# Tuning a nanobody against a DUF1491 protein

A phenylalanine sits exposed on a β-strand of the DUF1491 domain-containing protein from Hyphomonadaceae, with valines beside it and a cluster of acidic residues nearby. That mixed surface is the site this nanobody faces. All structures and outcomes here are computed rather than measured, so experiments could tell a different story.

Target sequence: MPTQIWVEALIRRAQLAGAAGFVVHAGDAARGDVVIKVADLSGGARVYVPRTGMDGCRRFAALDAQGVGPDEASADDYFNRARQRDADVWLVEIEDPQGRHFLTEPVEP

Starting nanobody: QVQLVESGGGVVQPGRSLRLSCAASGSKFPFHKMGWYRQAPGKQRELVASIKIATGFANYADSVKGRFTISRDNSKNTMYLQMNSLKPEDTAVYYCYALVGKRMPPFYSLLEPYWGQGTQVTVSS

This is the structural model for those sequences.
């Protein structure tokens, strides 16, 4: 699945559940990586990055243990650094008071 | 065209205060977020403070919490950063920053960033 289509589907799922989704940076439409920030609208945020599972399938991991979050400021710093490292990356913000990410892939605890 | 112009930078002694201003013009679309980044020589640009326009909620980097305050004058297109108890570590170029939501029909909004030219803040004895 092209990355742009995957991103559009994610944002659509969030919108249907009453959350909001925004593209902060549009990367390579076909093969760009994705990084997802979920902002809770109370000053908190979590960042999810892709990982390869042992079966070769994509999963996501939160960056809490790496000091990204729980403040949205630290998540925004991470987004700025990620954009500078990889111009092809998609940076997506989900805004949901419940902090839902709406990912369909497995998410590591 | 969106333009962001910073002012209020300067050279001050440690422990003193400065107030940065950012005048915004030219936007035909609502702002989503406004804020301040800074960049010291040889370092990456880092977020200092931001405010989400729809909610008024402000976020701060840990290094400035309790010392810096972001505010916006609703009657003017001006954003402020009050910087108290300045330290030498705060020395940097400070950039005003705004995100404007551009609709990308049919599926999403792109948050387009706009940057000011920067204003130098130097904190030294």
């Amino acid at each position: 699945m092209p990355t742009q289509i995957w991103v559009e589907a994610l944002i659509r799922r969030a919108q249907l559940a009453g959350a909001a989704g925004f593209v902060v940076h549009a990367g390579d439409a076909a093969r760009g990586d994705v990084v997802i920030k979920v902002a809770d609208l109370s000053g908190g945020a979590r960042v999810y990055v892709p990982r390869t599972g042992m079966d070769g399938c994509r999963r996501f991991a939160a960056l809490d243990a790496q000091g990204v979050g729980p403040d949205e400021a630290s998540a925004d710093d991470y987004f700025n650094r990620a954009r500078q490292r990889d111009a092809d990356v998609w940076l997506v913000e989900i805004e949901d008071p419940q902090g839902r990410h709406f990912l369909t892939e497995p998410v590591e605890p | 065209q969106v333009q962001l112009v910073e002012s209020g930078g300067g050279v001050v002694q440690p422990g003193r205060s400065l107030r940065l201003s950012c005048a915004a013009s030219g936007s035909k679309f609502p702002f989503h977020k406004m804020g301040w980044y800074r960049q010291a020589p040889g370092k990456q640009r880092e977020l200092v403070a931001s405010i989400k326009i729809a909610t008024g909620f402000a976020n701060y980097a840990d290094s400035v919490k309790g010392r810096f305050t972001i505010s916006r004058d609703n009657s003017k297109n001006t954003m402020y950063l009050q910087m108290n108890s300045l330290k030498p570590e705060d020395t940097a170029v400070y950039y005003c920053y705004a995100l404007v939501g551009k609709r990308m029909p049919p599926f999403y909004s792109l948050l387009e960033p706009y940057w000011g030219q920067g204003t130098q803040v130097t904190v030294s004895s």

Numbering is sequential along each chain and follows no antibody scheme. In the starting model, CDR3 residues S109 and L111 lie against that phenylalanine, target F22, and form backbone hydrogen bonds with target V23. Binder F107 and Y108 rest on a helix at target E8. Binder K33 pairs with target E72 and D76, and binder K52 with target E72, E93 and E95.

Every mutation is in the binder. Each design is built from and compared with the parent sequence, meaning the best one so far.

## 1. T55→V

T55→V in CDR2 is predicted to improve binding, and it enters the parent sequence. Valine keeps threonine's branched shape but replaces the hydroxyl with a methyl. Neither residue makes a lasting contact with the target. Nearby binder K52 gains packing against target E95, so the benefit may be indirect, though the contacts do not establish why.

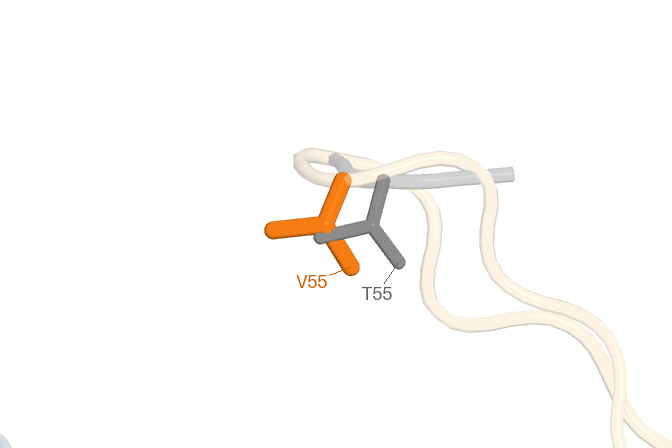
T55→V, with the old side chain gray and the new one orange; target residues, blue in other close-ups, are too distant to appear. Dashes in these pictures mark polar contacts in a single prediction; the text goes by what most predictions agree on, which may be fewer bonds.

## 2. H32→Y/K52→G/N59→H

The calculation strongly disfavors H32→Y/K52→G/N59→H. In the parent sequence, H32 in CDR1 rests on target F22 and hydrogen bonds to target E95. In CDR2, K52 pairs with the acidic cluster and N59 hydrogen bonds to target E72. The variant cannot be placed reliably on the target. Removing a positive charge from among the glutamates is a plausible cause, but any of the three mutations could contribute.

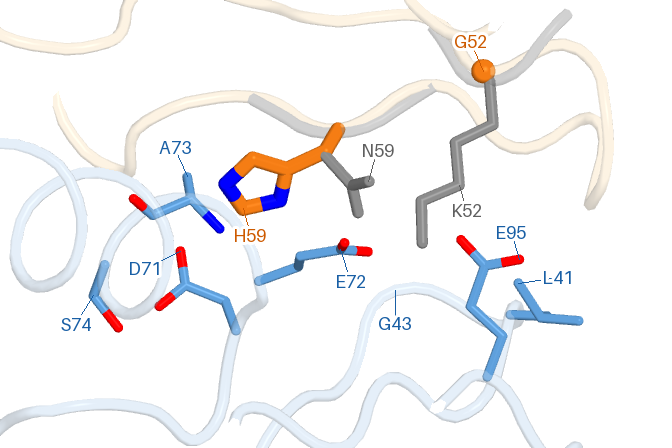
N59→H and K52→G laid onto the parent sequence's pose, near target L41, E72 and E95.

## 3. H32→N/S109→P

H32→N/S109→P is expected to hurt badly. The model finds no convincing bound arrangement, so only the old contacts offer clues. Binder S109 pairs its backbone with target V23, whereas proline lacks an amide hydrogen and fits poorly into paired strands. Asparagine at binder position 32 also gives up the ring that lies on target F22. This design does not separate the two effects.

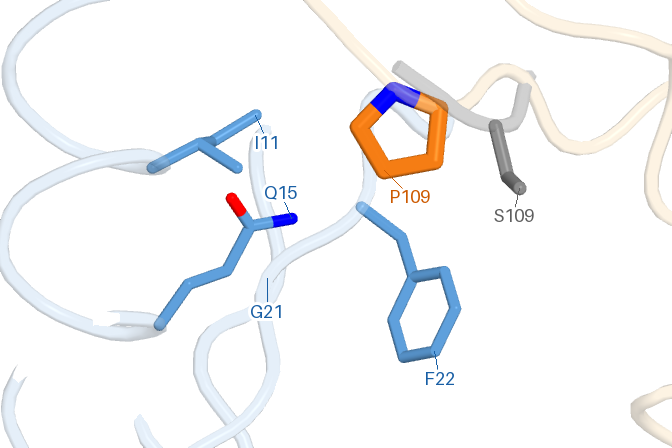
S109→P beside target I11, Q15, G21 and F22.

## 4. Y108→Q

Y108→Q in CDR3 underperforms in silico. The tyrosine leans on target E8, while glutamine only grazes target Q15, and binder K52 loses its packing on target E95. A flexible polar side chain probably cannot cover this helix surface as a broad ring does.

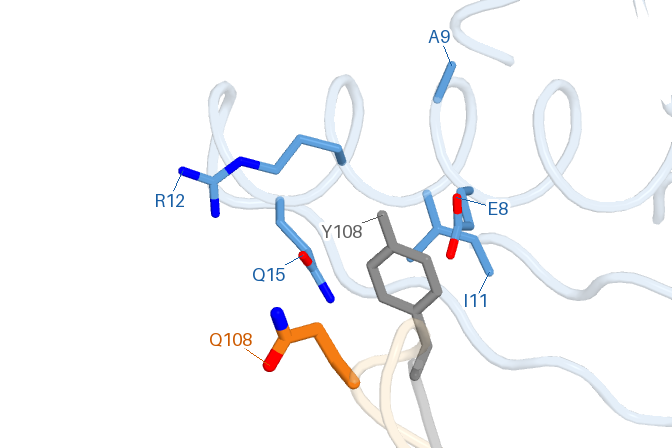
Y108→Q with target E8, I11, R12 and Q15.

## 5. F57→H/L111→G

Together, F57→H/L111→G are predicted to impair binding. In CDR2, histidine keeps phenylalanine's contact with target S42, reaches target L41 and hydrogen bonds to the backbone of target G43.

The CDR3 change looks more costly. L111 covers target F22 and V24, but glycine merely brushes the latter. Both binder positions 109 and 111 lose their backbone bonds to target V23, while neighboring loop residues pick up other contacts. The leucine may hold the strand pairing in place, although its mutation is not tested alone.

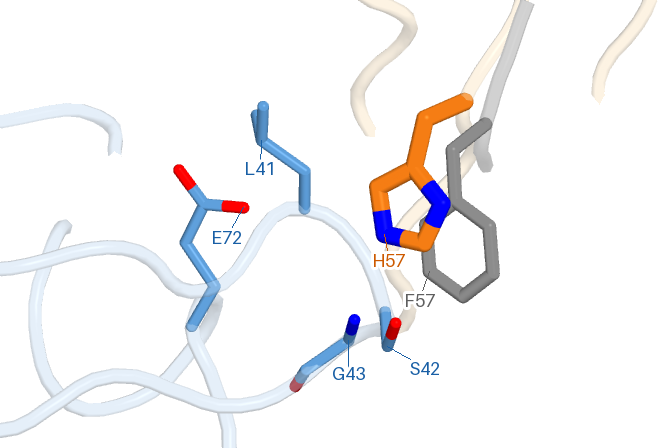
F57→H next to target L41, S42, G43 and E72.

## 6. K52→H/Y108→K

K52→H/Y108→K underperforms by a wide margin in silico. No trustworthy complex emerges. Histidine is shorter than lysine and mostly neutral, so it is likely a poor partner for target E72, E93 and E95. The other mutation removes the ring resting on target E8, which means two parts of the interface are disturbed at once.

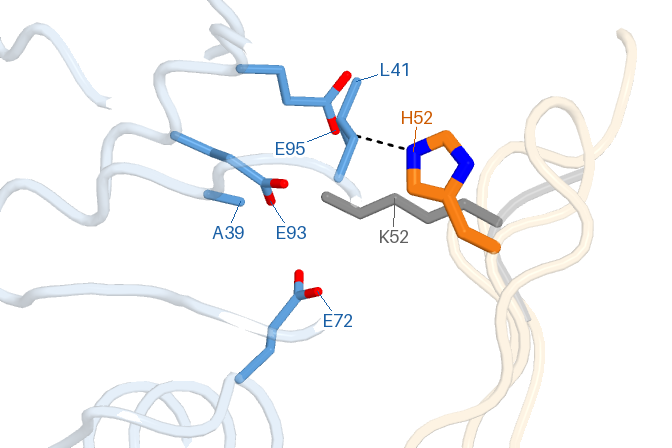
K52→H among target A39, L41, E72, E93 and E95.

## 7. S50→R

S50→R in CDR2 is disfavored by the calculation. Serine hardly reaches target D76, and arginine forms a salt bridge with it. However, binder K33 then trades target D76 for E93, and framework residue L47 loses its packing on target A73 and D76. Even with a new contact between binder K52 and target L41, the arginine seems to displace more than it contributes. A new salt bridge has to be weighed against what its neighbors lose.

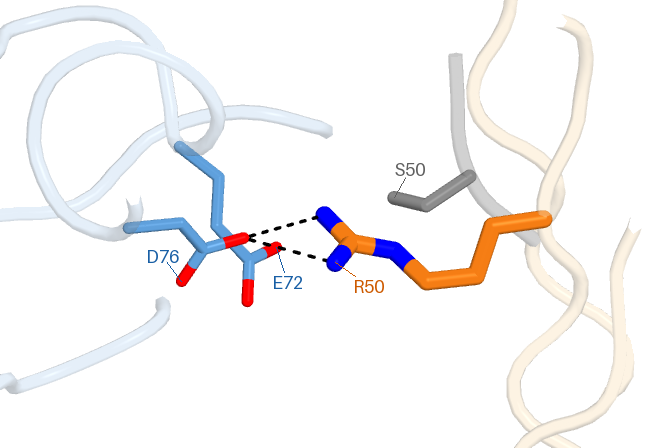
S50→R with target E72 and D76.

## 8. Y108→K

On its own, Y108→K is predicted to impair binding severely. Lysine might seem a natural partner for target E8, where the tyrosine sits, yet the model no longer settles on a binding mode. The ring's flat surface probably matters more than charge matching here. This mutation is enough to produce a drop of the kind seen in design 6, though that does not show K52→H to be harmless.

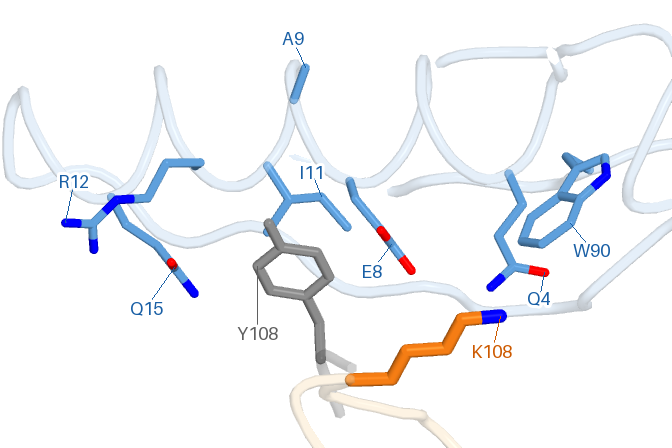
Y108→K near target Q4, E8, I11, R12 and W90.

## 9. S50→G/S109→G

The double mutation S50→G/S109→G is expected to hurt. Binder position 50 loses its faint contact with target D76. G109 keeps the backbone bond to target V23 but no longer rests on target F22. Framework Y37 gains contact with target N80, while binder K52 loses packing on target E95. Lost surface and greater loop flexibility could both contribute.

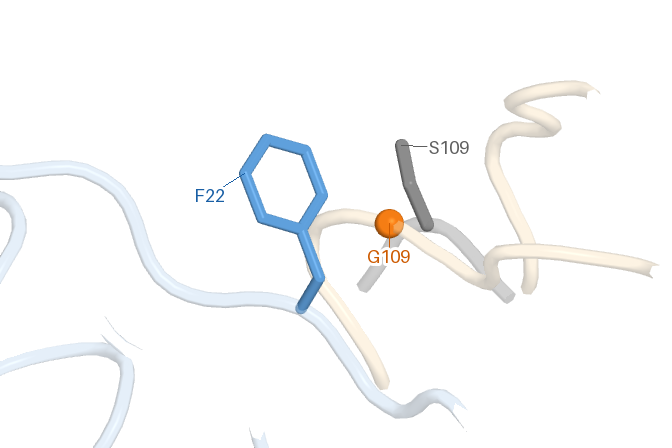
S109→G beside target F22.

## 10. N59→V/F107→Y/Y108→R

N59→V/F107→Y/Y108→R is heavily disfavored by the calculation. Its placement is too uncertain to read new contacts. Valine cannot reproduce the side-chain hydrogen bond from binder N59 to target E72, and both rings that lie on target E8 are altered. Arginine at 108 resembles the lysine of design 8, making it a reasonable but unproven suspect.

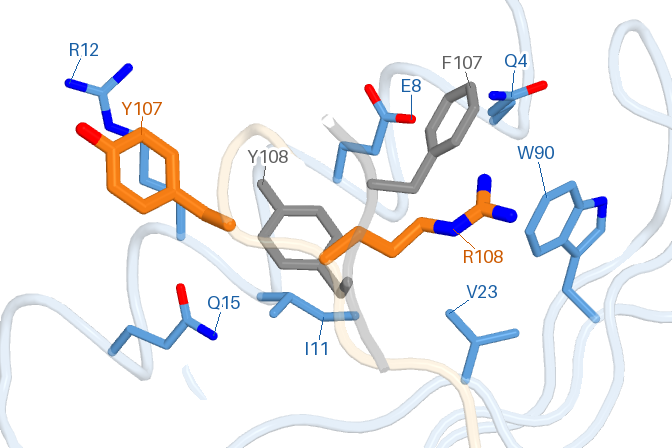
Y108→R and F107→Y with target E8, I11, R12, V23 and W90.

## 11. Y108→P/L111→D/P113→T

In silico, Y108→P/L111→D/P113→T greatly underperforms the parent sequence. These CDR3 mutations leave no dependable docked structure. Proline removes the ring on target E8 and constrains the backbone, while aspartate puts a charge where leucine meets the nonpolar target F22 and V24. Binder P113 only skims target R83, so its replacement would more likely act through loop shape.

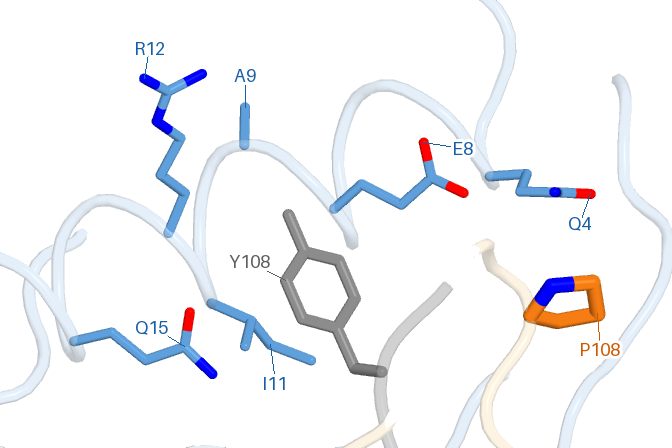
Y108→P laid onto the parent sequence's pose, near target Q4, E8, I11 and Q15.

## 12. H32→N/K33→S/L110→Y

H32→N/K33→S/L110→Y is predicted to impair binding sharply. Again the bound geometry is unresolved. Serine cannot replace the salt bridges from binder K33 to target E72 and D76, and tyrosine may be too bulky where binder L110 meets target V23. H32→N also appears in design 3, but always with other mutations, so it cannot be singled out.

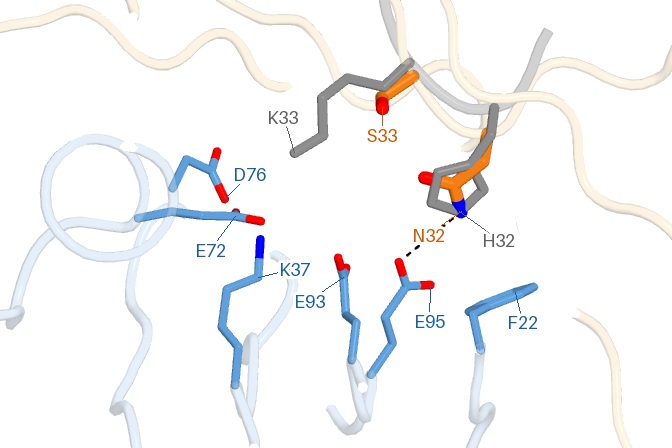
H32→N and K33→S facing target F22, K37, E72, D76, E93 and E95.

## 13. K52→R/G101→I/K102→R

The calculation strongly favors K52→R/G101→I/K102→R, and all three mutations join V55 in the parent sequence. R52 keeps the salt bridges to target E72, E93 and E95 and adds packing on target L41, despite lying near the positive target K37. Its broad guanidinium group is well suited to engaging several carboxylates.

In CDR3, I101 now lies against target F22, where glycine offers no stable contact. Position 102 has no persistent target partner as either lysine or arginine. The contacts point to R52 and I101 as the likely contributors, but their shares are unknown.

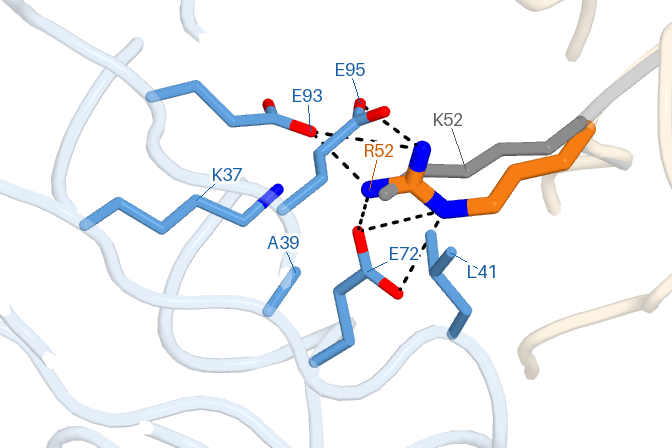
K52→R among target K37, L41, E72, E93 and E95.

## 14. S50→D/Y108→Q/L110→H

Against the new parent sequence, S50→D/Y108→Q/L110→H is expected to hurt. D50 places a negative charge near target D76. Binder Y108 now nestles against target V23 and W90, and glutamine makes only glancing contacts in that area. H110 retains leucine's contact with target V23, and binder F107 gains a backbone hydrogen bond to target Q15. Charge repulsion and the missing ring plausibly outweigh that gain.

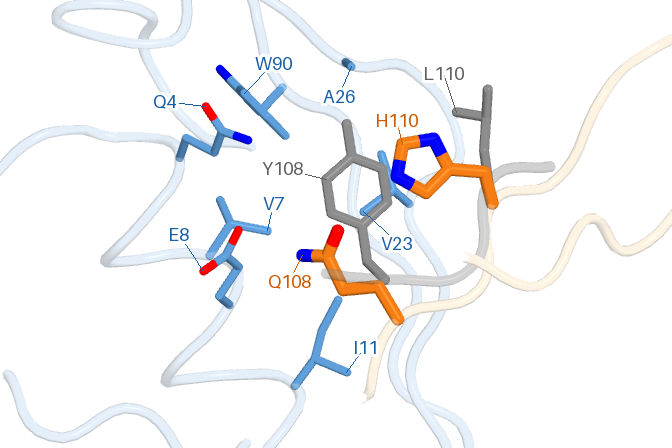
Y108→Q and L110→H with target V7, E8, I11, V23 and W90.

## 15. Y108→K

Y108→K underperforms in silico on this background too, though less drastically than in design 8. This time the lysine is modelled lying along target E8 and forming a salt bridge with it. That apparently does not repay the loss of ring contacts with target V23 and W90, perhaps because pairing charges means stripping water from both.

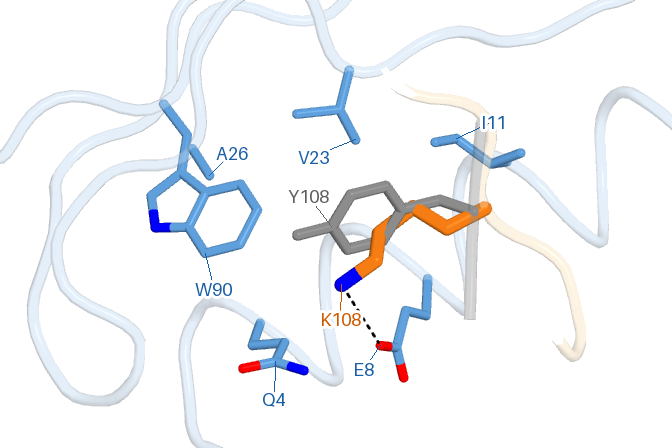
Y108→K surrounded by target Q4, E8, I11, V23 and W90.

## 16. H32→N/L99→R

H32→N/L99→R is predicted to improve binding, and both mutations are carried forward. L99 in CDR3 has no consistent target contact, whereas arginine forms salt bridges with target E93 and E95, albeit close to target K37. N32 keeps the hydrogen bond to target E95 but gives up histidine's contact with target F22.

Elsewhere, binder V55 and F57 settle onto target L41. Binder K33 loses its bridge to target D76, and framework L47 loses contacts with target A73 and D77. R99 is the likelier source of the net gain, though neither mutation is isolated. Asparagine at 32 is at least tolerated here, despite its presence in designs 3 and 12.

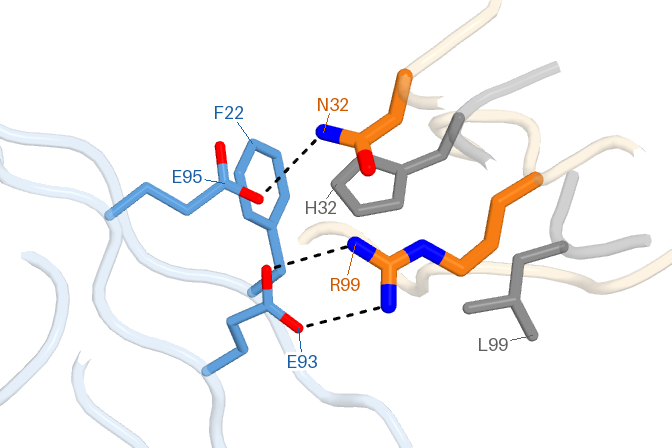
H32→N and L99→R beside target F22, E93 and E95.

## 17. Y108→F

Y108→F leaves predicted binding essentially unchanged, so the parent sequence keeps tyrosine. Both rings contact target Q4, V23 and W90. This suggests that the hydroxyl adds little and the aromatic ring does the work.

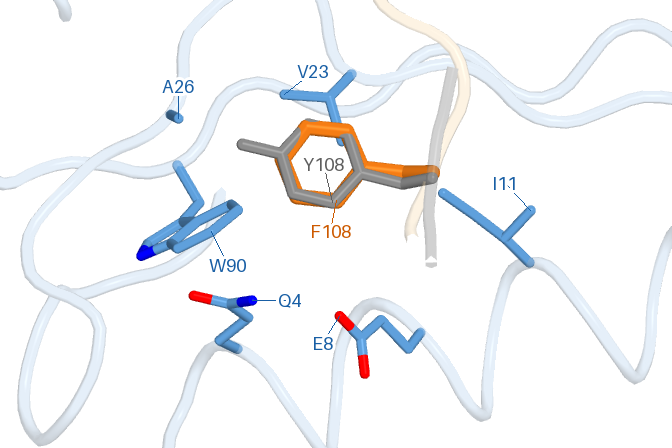
Y108→F with target Q4, E8, I11, V23 and W90.

## The resulting nanobody

Design 16 is the best overall, carrying H32→N/K52→R/T55→V/L99→R/G101→I/K102→R. The calculation favors it far above the starting nanobody and models its interface with confidence.

Final sequence: QVQLVESGGGVVQPGRSLRLSCAASGSKFPFNKMGWYRQAPGKQRELVASIRIAVGFANYADSVKGRFTISRDNSKNTMYLQMNSLKPEDTAVYYCYARVIRRMPPFYSLLEPYWGQGTQVTVSS

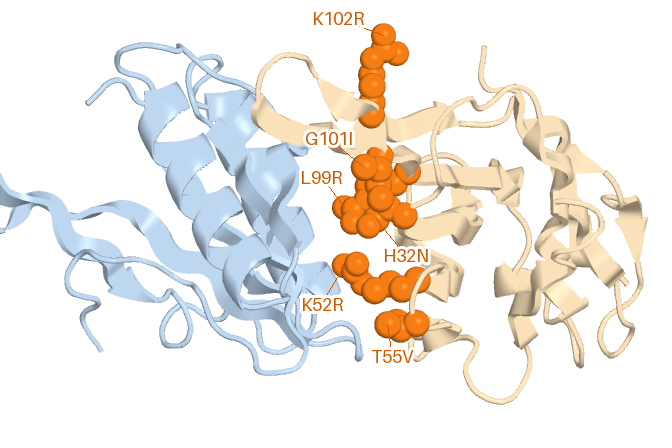
The whole final complex, with the target pale blue, the binder pale orange and side chains that differ from the start as orange spheres.

## What this target wants from a binder

The predictions favor long, positive side chains facing target E72, E93 and E95. Binder K33, R52 and R99 supply them, with a hydrogen-bonding residue at 32 alongside. Placement matters, since arginine at binder position 50 is disfavored despite reaching target D76.

They also favor a CDR3 that pairs its backbone with target V23 through positions 109 and 111. Binder I101, S109 and L111 cover target F22, and binder L110 rests on target V23. Position 108 calls for an aromatic ring, with tyrosine and phenylalanine about equal. In CDR2, nonpolar V55 and F57 lie against the target loop at L41.

The clearest things to avoid are lysine or glutamine at binder position 108, each tested alone. Evidence from combined mutations also argues against removing the positive charge at 33 or 52, placing an acid at 50 or 111, and putting proline at 109 or glycine at 109 or 111. The favored designs keep the strand pairing and the aromatic ring while adding contacts around them.